Designing a minibinder against a Breoghania BLUF protein

The target is a BLUF domain-containing protein from Breoghania, possibly one domain of a longer chain.

Target sequence: MGLYQICYRSQIHDHVLHGDMDAEIERTTTRLRRLNRLNGITGALILTDTHIFQLIEGRVETIEDALECAAQDPRHHSIEILSRKAVEYRLFHDSWLYFADLRMDTDRDLPADIAAVMPNPATASVSDVLGLMGHVSGDLAEGHLTNELMLI

The site is largely helical. Target R27, R31, R34 and R37 form a positive ridge beside L35 and L38. Beyond N39 lie R59 and a stretch carrying T62, D65, A66 and C69, followed by Q72 to R75. The 70-residue starting binder meets this surface with its second and third helices.

Starting binder: MSSAEALRKLREIVSLAYQKLSGGNPSDEEFDEFLDELEDLYDEGGDEEDEEFQEVFRTFYIFYSFFMNR

The predicted pose of the binder on its target:
């Protein structure tokens, strides 16, 4: 069976933004990595001050169910599907969930791929978001630009 | 453990999880305990290519989204 990939962005709900974000991040990433492993899902979650970007890859039935579950998750809203397609390779082949925390990263020179998205996450083009996903996948292989170690 | 035995145990775990989740809002620890059991079975005898195993694990993914308290 072929490999399927969905990339989306969504807005973080205000009550989540004003709560304990670090606790929420810990709980979510820990559980998603475990569930993704059991279901053969690889991908990434990129957190900004106002939006998340998620890319998931796996079997088509599983990826479509994961998207439906995301649509019912009350921690975010306004889900926008940026890409939904069959692919030949996993972009995140070594990661059940690569997590990149890009909140409050305004005091340094940003790599071009991050700078294309971070100032305006709500309106960044599909091409810019997929470019960002490619950038973080490359940094993962080299061990850059993450607040958490990836579990293999 | 045989694949058939592992699948039977997986169905028992999912059935128990469904019963507990339907009866109330499980704590984070209760949900994590079910994940521990599923991962143990996955490691001991899971068949990643078997469609029945895939379907059982996918069912638990769905439980996560419906029955977990936030």
């Amino acid at each position: 069976m072929g490999l399927y990939q969905i990339c989306y962005r969504s807005q973080i709900h205000d009550h989540v933004l004003h709560g304990d974000m670090d606790a929420e991040i810990e709980r979510t990433t820990t559980r998603l990595r475990r569930l993704n492993r059991l279901n053969g899902i690889t991908g990434a979650l990129i957190l900004t001050d106002t939006h998340i970007f998620q890319l998931i890859e796996g079997r088509v039935e599983t990826i479509e169910d994961a998207l439906e579950c995301a649509a019912q998750d009350p921690r975010h809203h306004s889900i926008e599907i940026l890409s939904r397609k069959a692919v030949e390779y996993r972009l995140f082949h070594d990661s059940w969930l690569y997590f990149a925390d890009l909140r409050m990263d305004t005091d340094r020179d940003l790599p071009a791929d991050i700078a294309a998205v971070m100032p305006n996450p709500a309106t960044a083009s599909v091409s810019d978001v997929l470019g960002l996903m490619g950038h973080v996948s490359g940094d993962l292989a080299e061990g850059h630009l993450t607040n958490e170690l990836m579990l293999i | 453990m045989s694949s058939a035995e592992a699948l039977r145990k997986l169905r028992e775990i999912v059935s128990l999880a469904y019963q507990k989740l339907s009866g109330g809002n499980p704590s984070d620890e209760e949900f994590d305990e079910f994940l521990d059991e599923l991962e143990d079975l996955y490691d001991e005898g899971g068949d990643e290519e078997d469609e029945e195993f895939q379907e059982v694990f996918r069912t638990f993914y769905i439980f996560y989204s419906f029955f977990m308290n936030r």

Nothing here was measured: all structures and effects on binding are model predictions. Each design is made from, and compared with, the best so far, called the working design.

Design 1. D32M/F57M/Y61D changes a salt-bridge partner of target R31 and R34, a ring against target L38, and a tyrosine that hydrogen-bonds to target N36 amid L35, N39, I41, A66 and C69. Computed binding goes down sharply, and the binder cannot be placed reliably. Burying aspartate in that largely nonpolar patch may be costly, though the swaps cannot be separated.

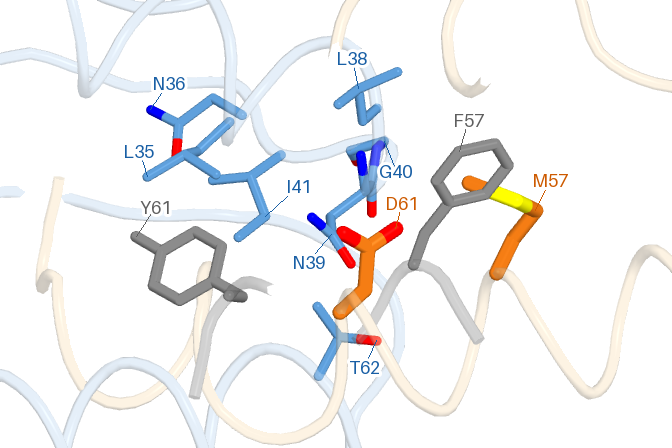
Y61D and F57M laid onto the earlier pose near target L35, L38 and N39, with old side chains gray, new ones orange and target residues blue. Here and below, any dashes link polar atoms that lie close in one sampled model; only those that persist from model to model count as bonds in the text.

Design 2. In L38R/D43E/R70Q, binder L38 starts against target L38, D43 pairs with target R37, and R70 has no steady partner. The variant ranks far worse, with no dependable pose. An arginine beside a leucine and a positive ridge is one plausible cause.

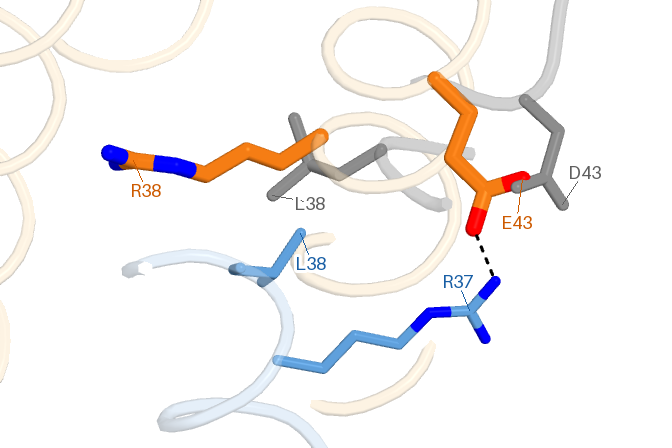
L38R and D43E beside target R37 and L38.

Design 3. E39F/F66L/M68E replaces a glutamate that pairs with target R34 and touches target L38, a ring against target Q72, and a methionine grazing target R31. By the model, this binder is much less likely to bind, and its placement is uncertain. Losing the charge that faces R34 may contribute.

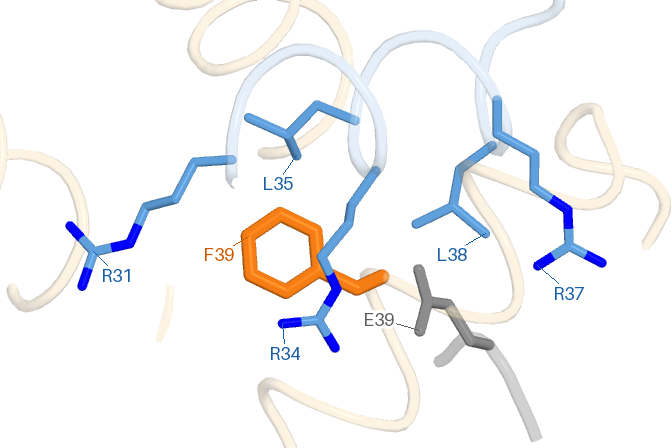
E39F laid onto the earlier pose near target R34, R37 and L38.

Design 4. L35M/Y61M/I62R alters the leucine against target R34 and L35, the tyrosine among target L35, N39, A66 and C69, and an isoleucine just brushing target D65 and C69. The set is predicted to boost binding and becomes the working design. Binder M35 additionally reaches target L38, M61 lies against target N39, D65 and A66, and R62 forms a salt bridge with target D65. Flexible nonpolar chains and a new charge pair could both contribute.

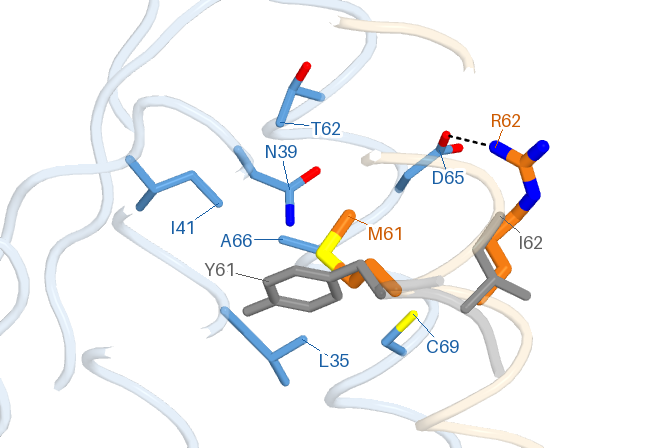
Y61M and I62R near target N39, D65 and A66.

Design 5. D28E/D36E/E39I lengthens the aspartates paired with target R31 and R34, and removes a glutamate that also pairs with R34. Predicted binding falls steeply, leaving no trustworthy pose. The ridge may need both the charge and the reach of the original acids.

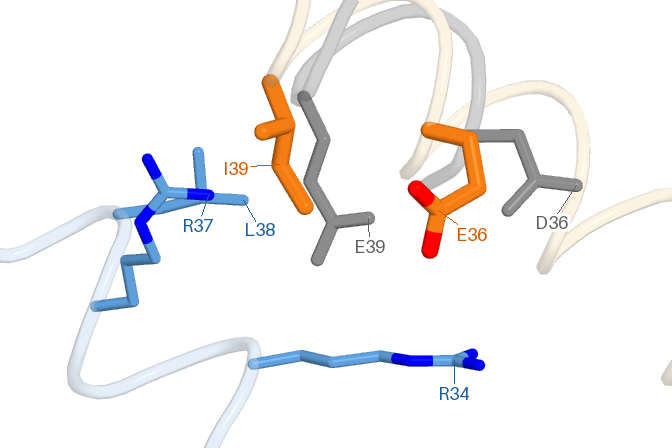
E39I and D36E beside target R34, R37 and L38.

Design 6. M35L/E49D/M61Y reverts both methionines, which touch the target's leucines and its N39, D65 and A66, and shortens a loop glutamate paired with target R59. This combination ranks worse. Binder Y61 regains its hydrogen bond to target N36 and D49 keeps the salt bridge, but binder L35 no longer reaches target L38, and F60 leaves target L35. Since R62 remains, the methionines seem useful in their own right, although E49D clouds the comparison.

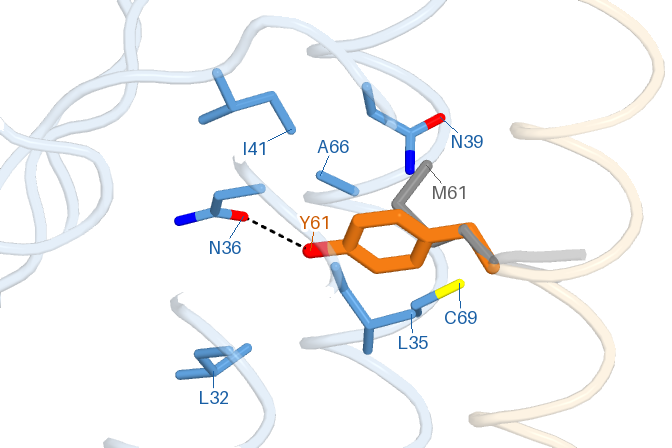
M61Y among target L35, N36, N39, A66 and C69.

Design 7. D28L/F31W/F57Y changes the acid and the ring that meet target R31, along with the ring on target L38. The swaps are expected to hurt badly, and the model settles on no clear pose. Leucine cannot keep the salt bridge, and the larger rings may fit poorly.

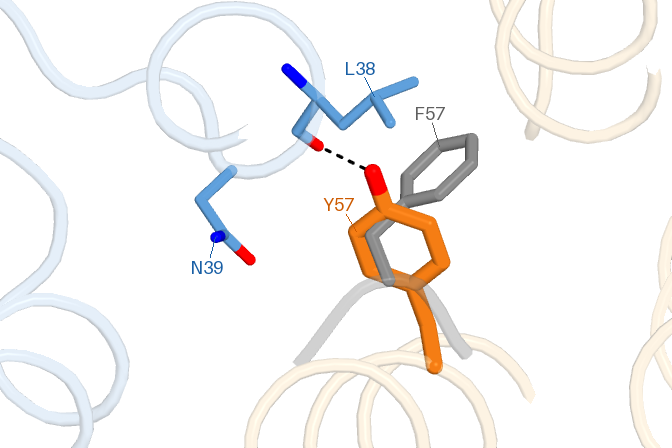
F57Y beside target L38 and N39.

Design 8. D43E alone adds a methylene to the acid paired with target R37. Computed binding drops a long way. E43 still makes the salt bridge, but binder Y42 loses target R37, Q54 loses its packing with target R59, and R58 loses its backbone hydrogen bond to target N39. The extra length may nudge the interface out of register, and it could also have contributed in design 2.

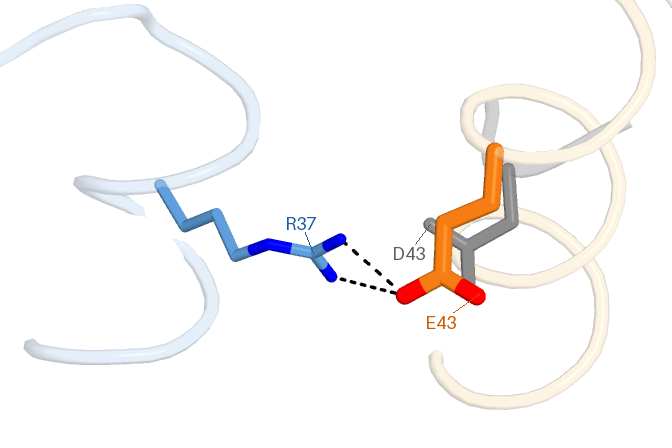
D43E beside target R37.

Design 9. E48P replaces a loop glutamate that only skims target R59. The model finds the variant less likely to bind. Proline makes no steady contact, while binder R58 and M61 lose contacts with target N39 and F60 leaves target L35. A stiffer loop might reposition the third helix.

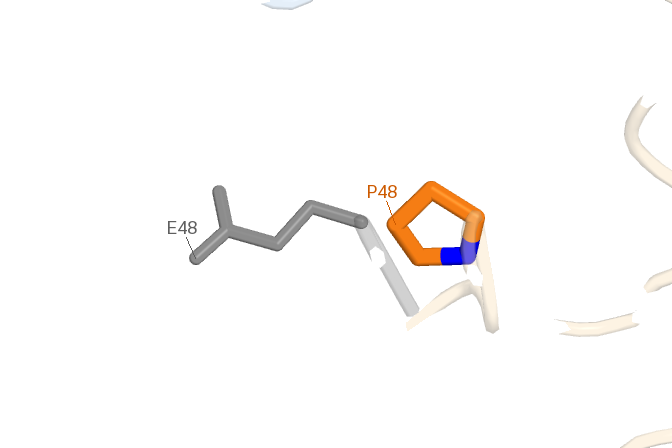
E48P, with no target residue close enough to be drawn.

Design 10. F31H exchanges the ring lying against target R31 for a smaller, polar one. The swap is predicted to diminish binding. Histidine hardly reaches R31, and binder L38 and Y42 lose contacts with target L38 and R37, respectively. A broad nonpolar ring probably covers the arginine side chain better.

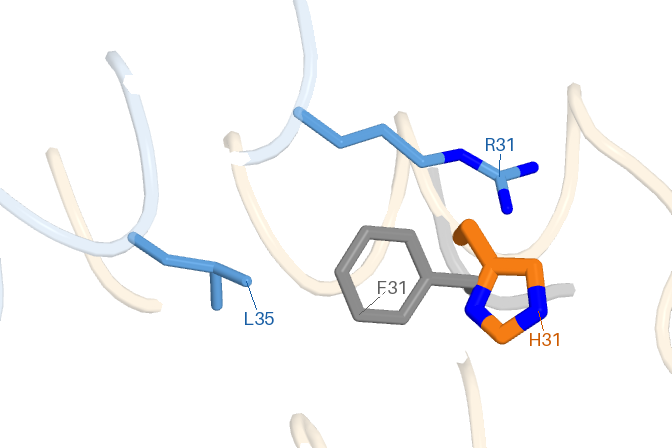
F31H near target R31 and L35.

Design 11. F57Y, now on its own, adds a hydroxyl to the ring on target L38. It ranks worse. Y57 keeps that contact and hydrogen-bonds to the same residue's backbone, but binder R58 loses contacts with target N39 and T62. The new bond apparently does not repay the disturbance next door.

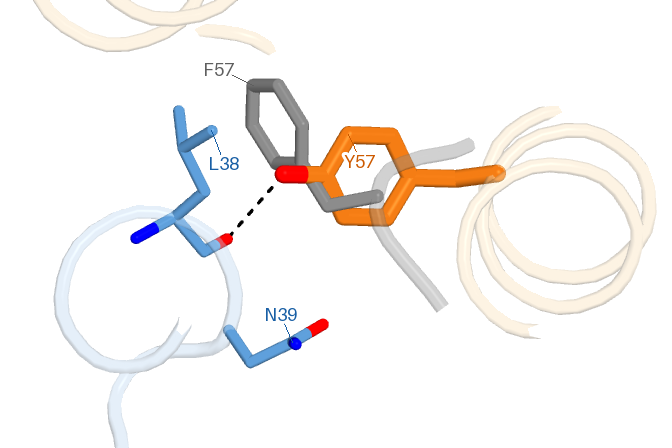
F57Y against target L38 and N39.

Design 12. D36Y/D43I/R62K changes the binder's salt-bridge partners for target R34, R37 and D65. Computed binding goes down heavily, with no credible placement. Lysine preserves its charge, so removing the two acids from the ridge is the likelier cause.

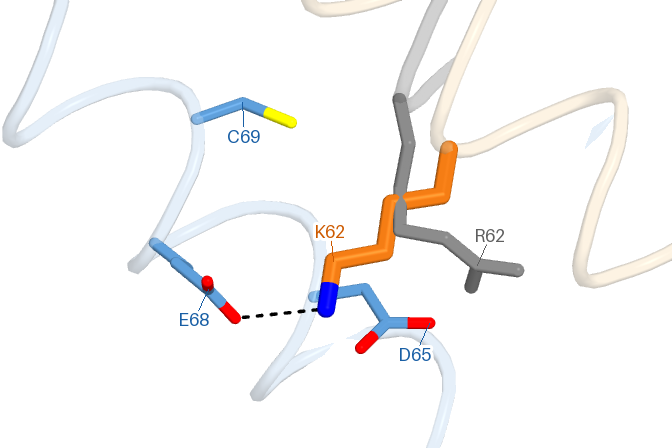
R62K near target D65, E68 and C69.

Design 13. E39P/Q54F/Y64F alters an acid paired with target R34, a glutamine hydrogen-bonded to target R59, and a tyrosine against target R31 and L35. This design is far less likely to bind, by the model, and its pose is unresolved. Proline within the second helix is a natural suspect, as it could distort the backbone besides removing a charge.

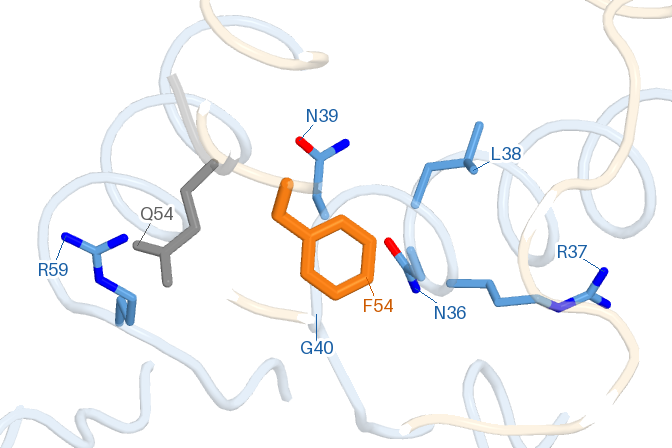
Q54F near target N39, G40 and R59.

Design 14. M68I puts a branched side chain where methionine only grazes target R31. The swap is expected to help, and it joins the working design. The pose shifts: I68 meets target L35, M61 reaches target L38, and D28 regains a salt bridge to target R27, while Y42 and Q54 lose contacts. Better nonpolar packing may explain the gain, though the movement makes it hard to localize.

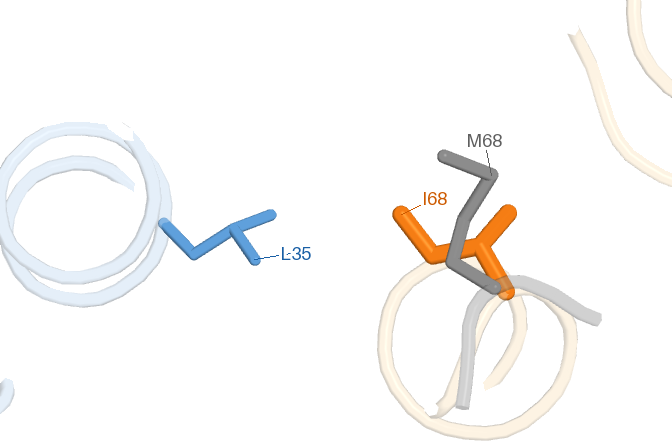
M68I near target L35, with the old binder laid onto the new pose.

Design 15. Q54R replaces a glutamine that now has no steady target contact. The result ranks far worse. R54 sits close to target R59, while binder R58 loses its own contact with that residue. Crowding these positive charges together is a plausible penalty.

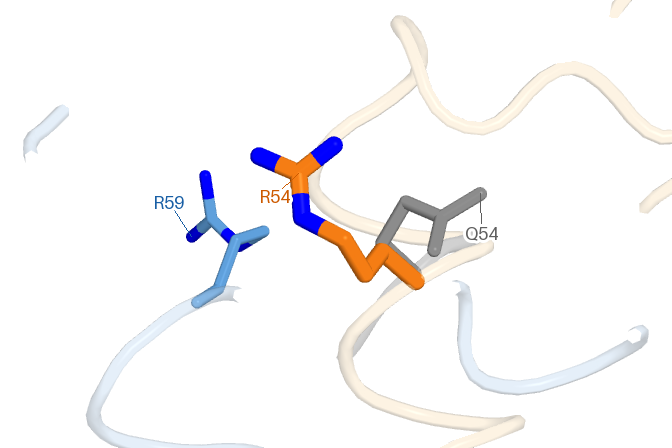
Q54R near target R59, with the old binder laid onto the new pose.

Design 16. S3R/Q54R/R58M changes two residues without steady target contacts and the arginine lying against target R59. Computed binding goes up, making this the working design. In a shifted pose, M58 makes a backbone hydrogen bond to target N39 and rests on T62 and D65, R54 lies along target R59, and R3 stays clear of the target. Given design 15, the other swaps must change the picture. Most plausibly, R58M relieves the crowding of charge, though S3R is not excluded.

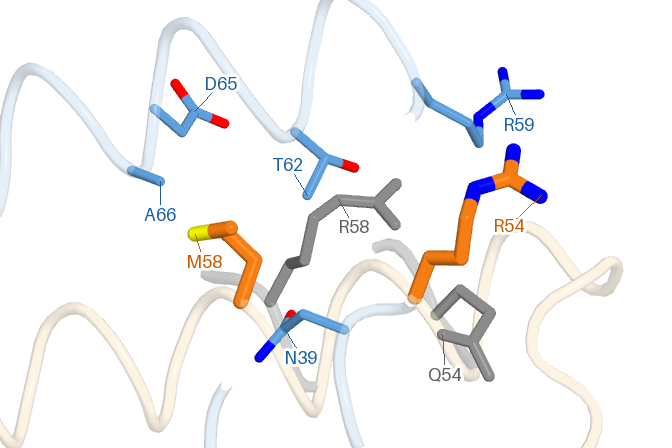
R58M and Q54R near target N39, R59, T62 and D65, with the old binder laid onto the new pose.

Design 17. F57Y/R62Q/I68D changes the ring on target L38, the arginine paired with target D65, and the isoleucine now against target D73 and P74. Together they are predicted to diminish binding greatly, and no pose is convincing. F57Y was already unfavorable alone, glutamine gives up the salt bridge, and D68 could be repelled by target D73.

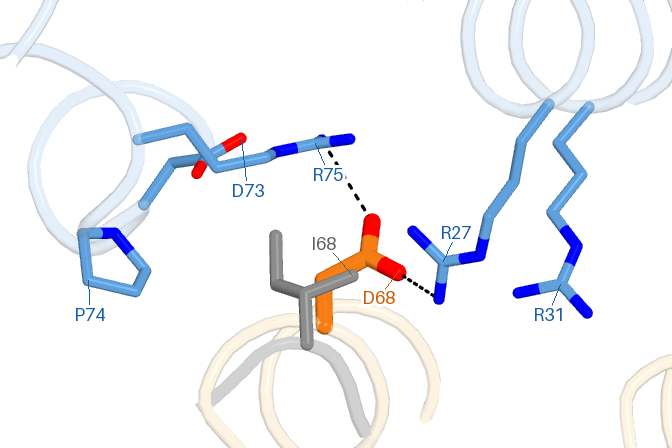
I68D near target D73, P74 and R75.

Design 18. D36Y/F57W/R62A removes the salt bridges to target R34 and D65 and enlarges the ring on target L38. The ranking is much worse, and the binder's position is left in doubt. Lost charge pairing, excess bulk or both could be responsible.

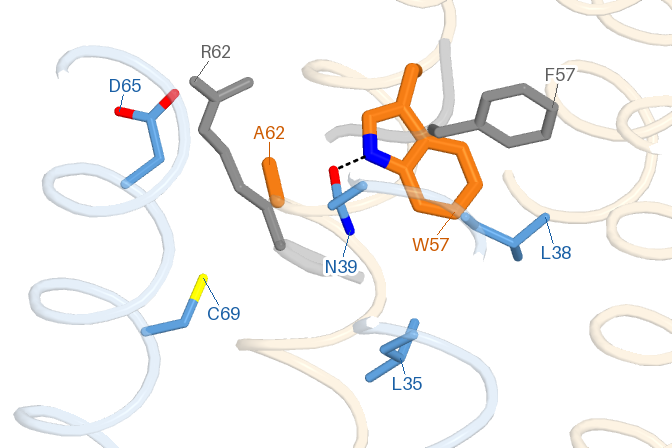
F57W and R62A near target L38, N39 and D65.

Design 19. L38Y/E39D/Y64T changes a leucine now only brushing target L38, the glutamate paired with target R34, and a tyrosine that covers target R31 and L35 while hydrogen-bonding to R75. The set is expected to hurt severely, and it yields no reliable pose. Threonine probably cannot span the tyrosine's contacts, and the shorter acid may fall short of R34.

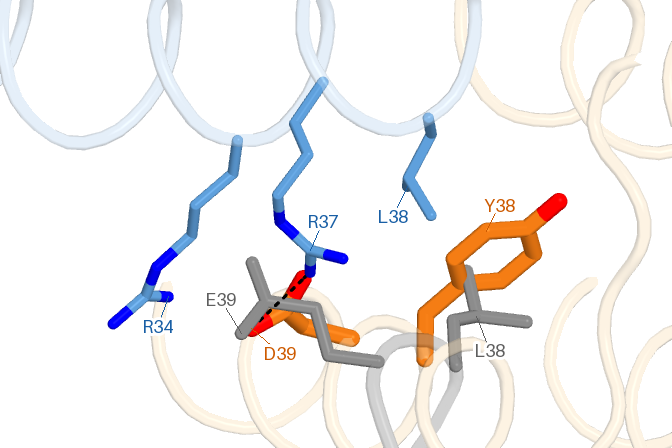
E39D and L38Y beside target R34, R37 and L38.

The best binder overall is design 16, carrying S3R/L35M/Q54R/R58M/Y61M/I62R/M68I. It ranks far better than the start, and its predicted interface is confident.

Final binder: MSRAEALRKLREIVSLAYQKLSGGNPSDEEFDEFMDELEDLYDEGGDEEDEEFREVFMTFMRFYSFFINR

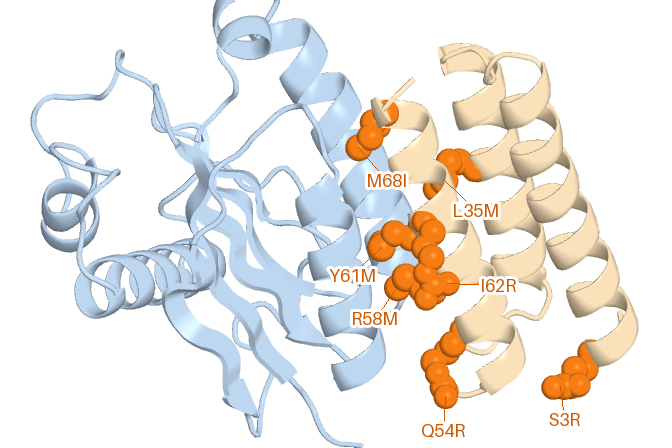
The final complex, with the target pale blue, the binder pale orange and side chains that differ from the start as orange spheres.

The predictions favor an acidic second helix facing the target's arginine ridge: binder D28 and D32 for R31, D36 and E39 for R34, and D43 for R37. Length matters at position 43, where even glutamate ranks far worse. Evidence for the other acids comes from their contacts and from combined swaps.

Beside those charges, the model prefers nonpolar cover. Binder F31 and Y64 lie against target R31, while M35, Y42, F57, F60 and M61 cover the target's L35 and L38. Binder M58 rests on target T62 and D65, R62 supplies the countercharge to D65, and I68 fits against target D73 and P74.

The predictions argue against stripping acids from the ridge-facing helix, making the rings at binder positions 31 and 57 more polar, placing proline at 48, and keeping arginines at both 54 and 58 near target R59.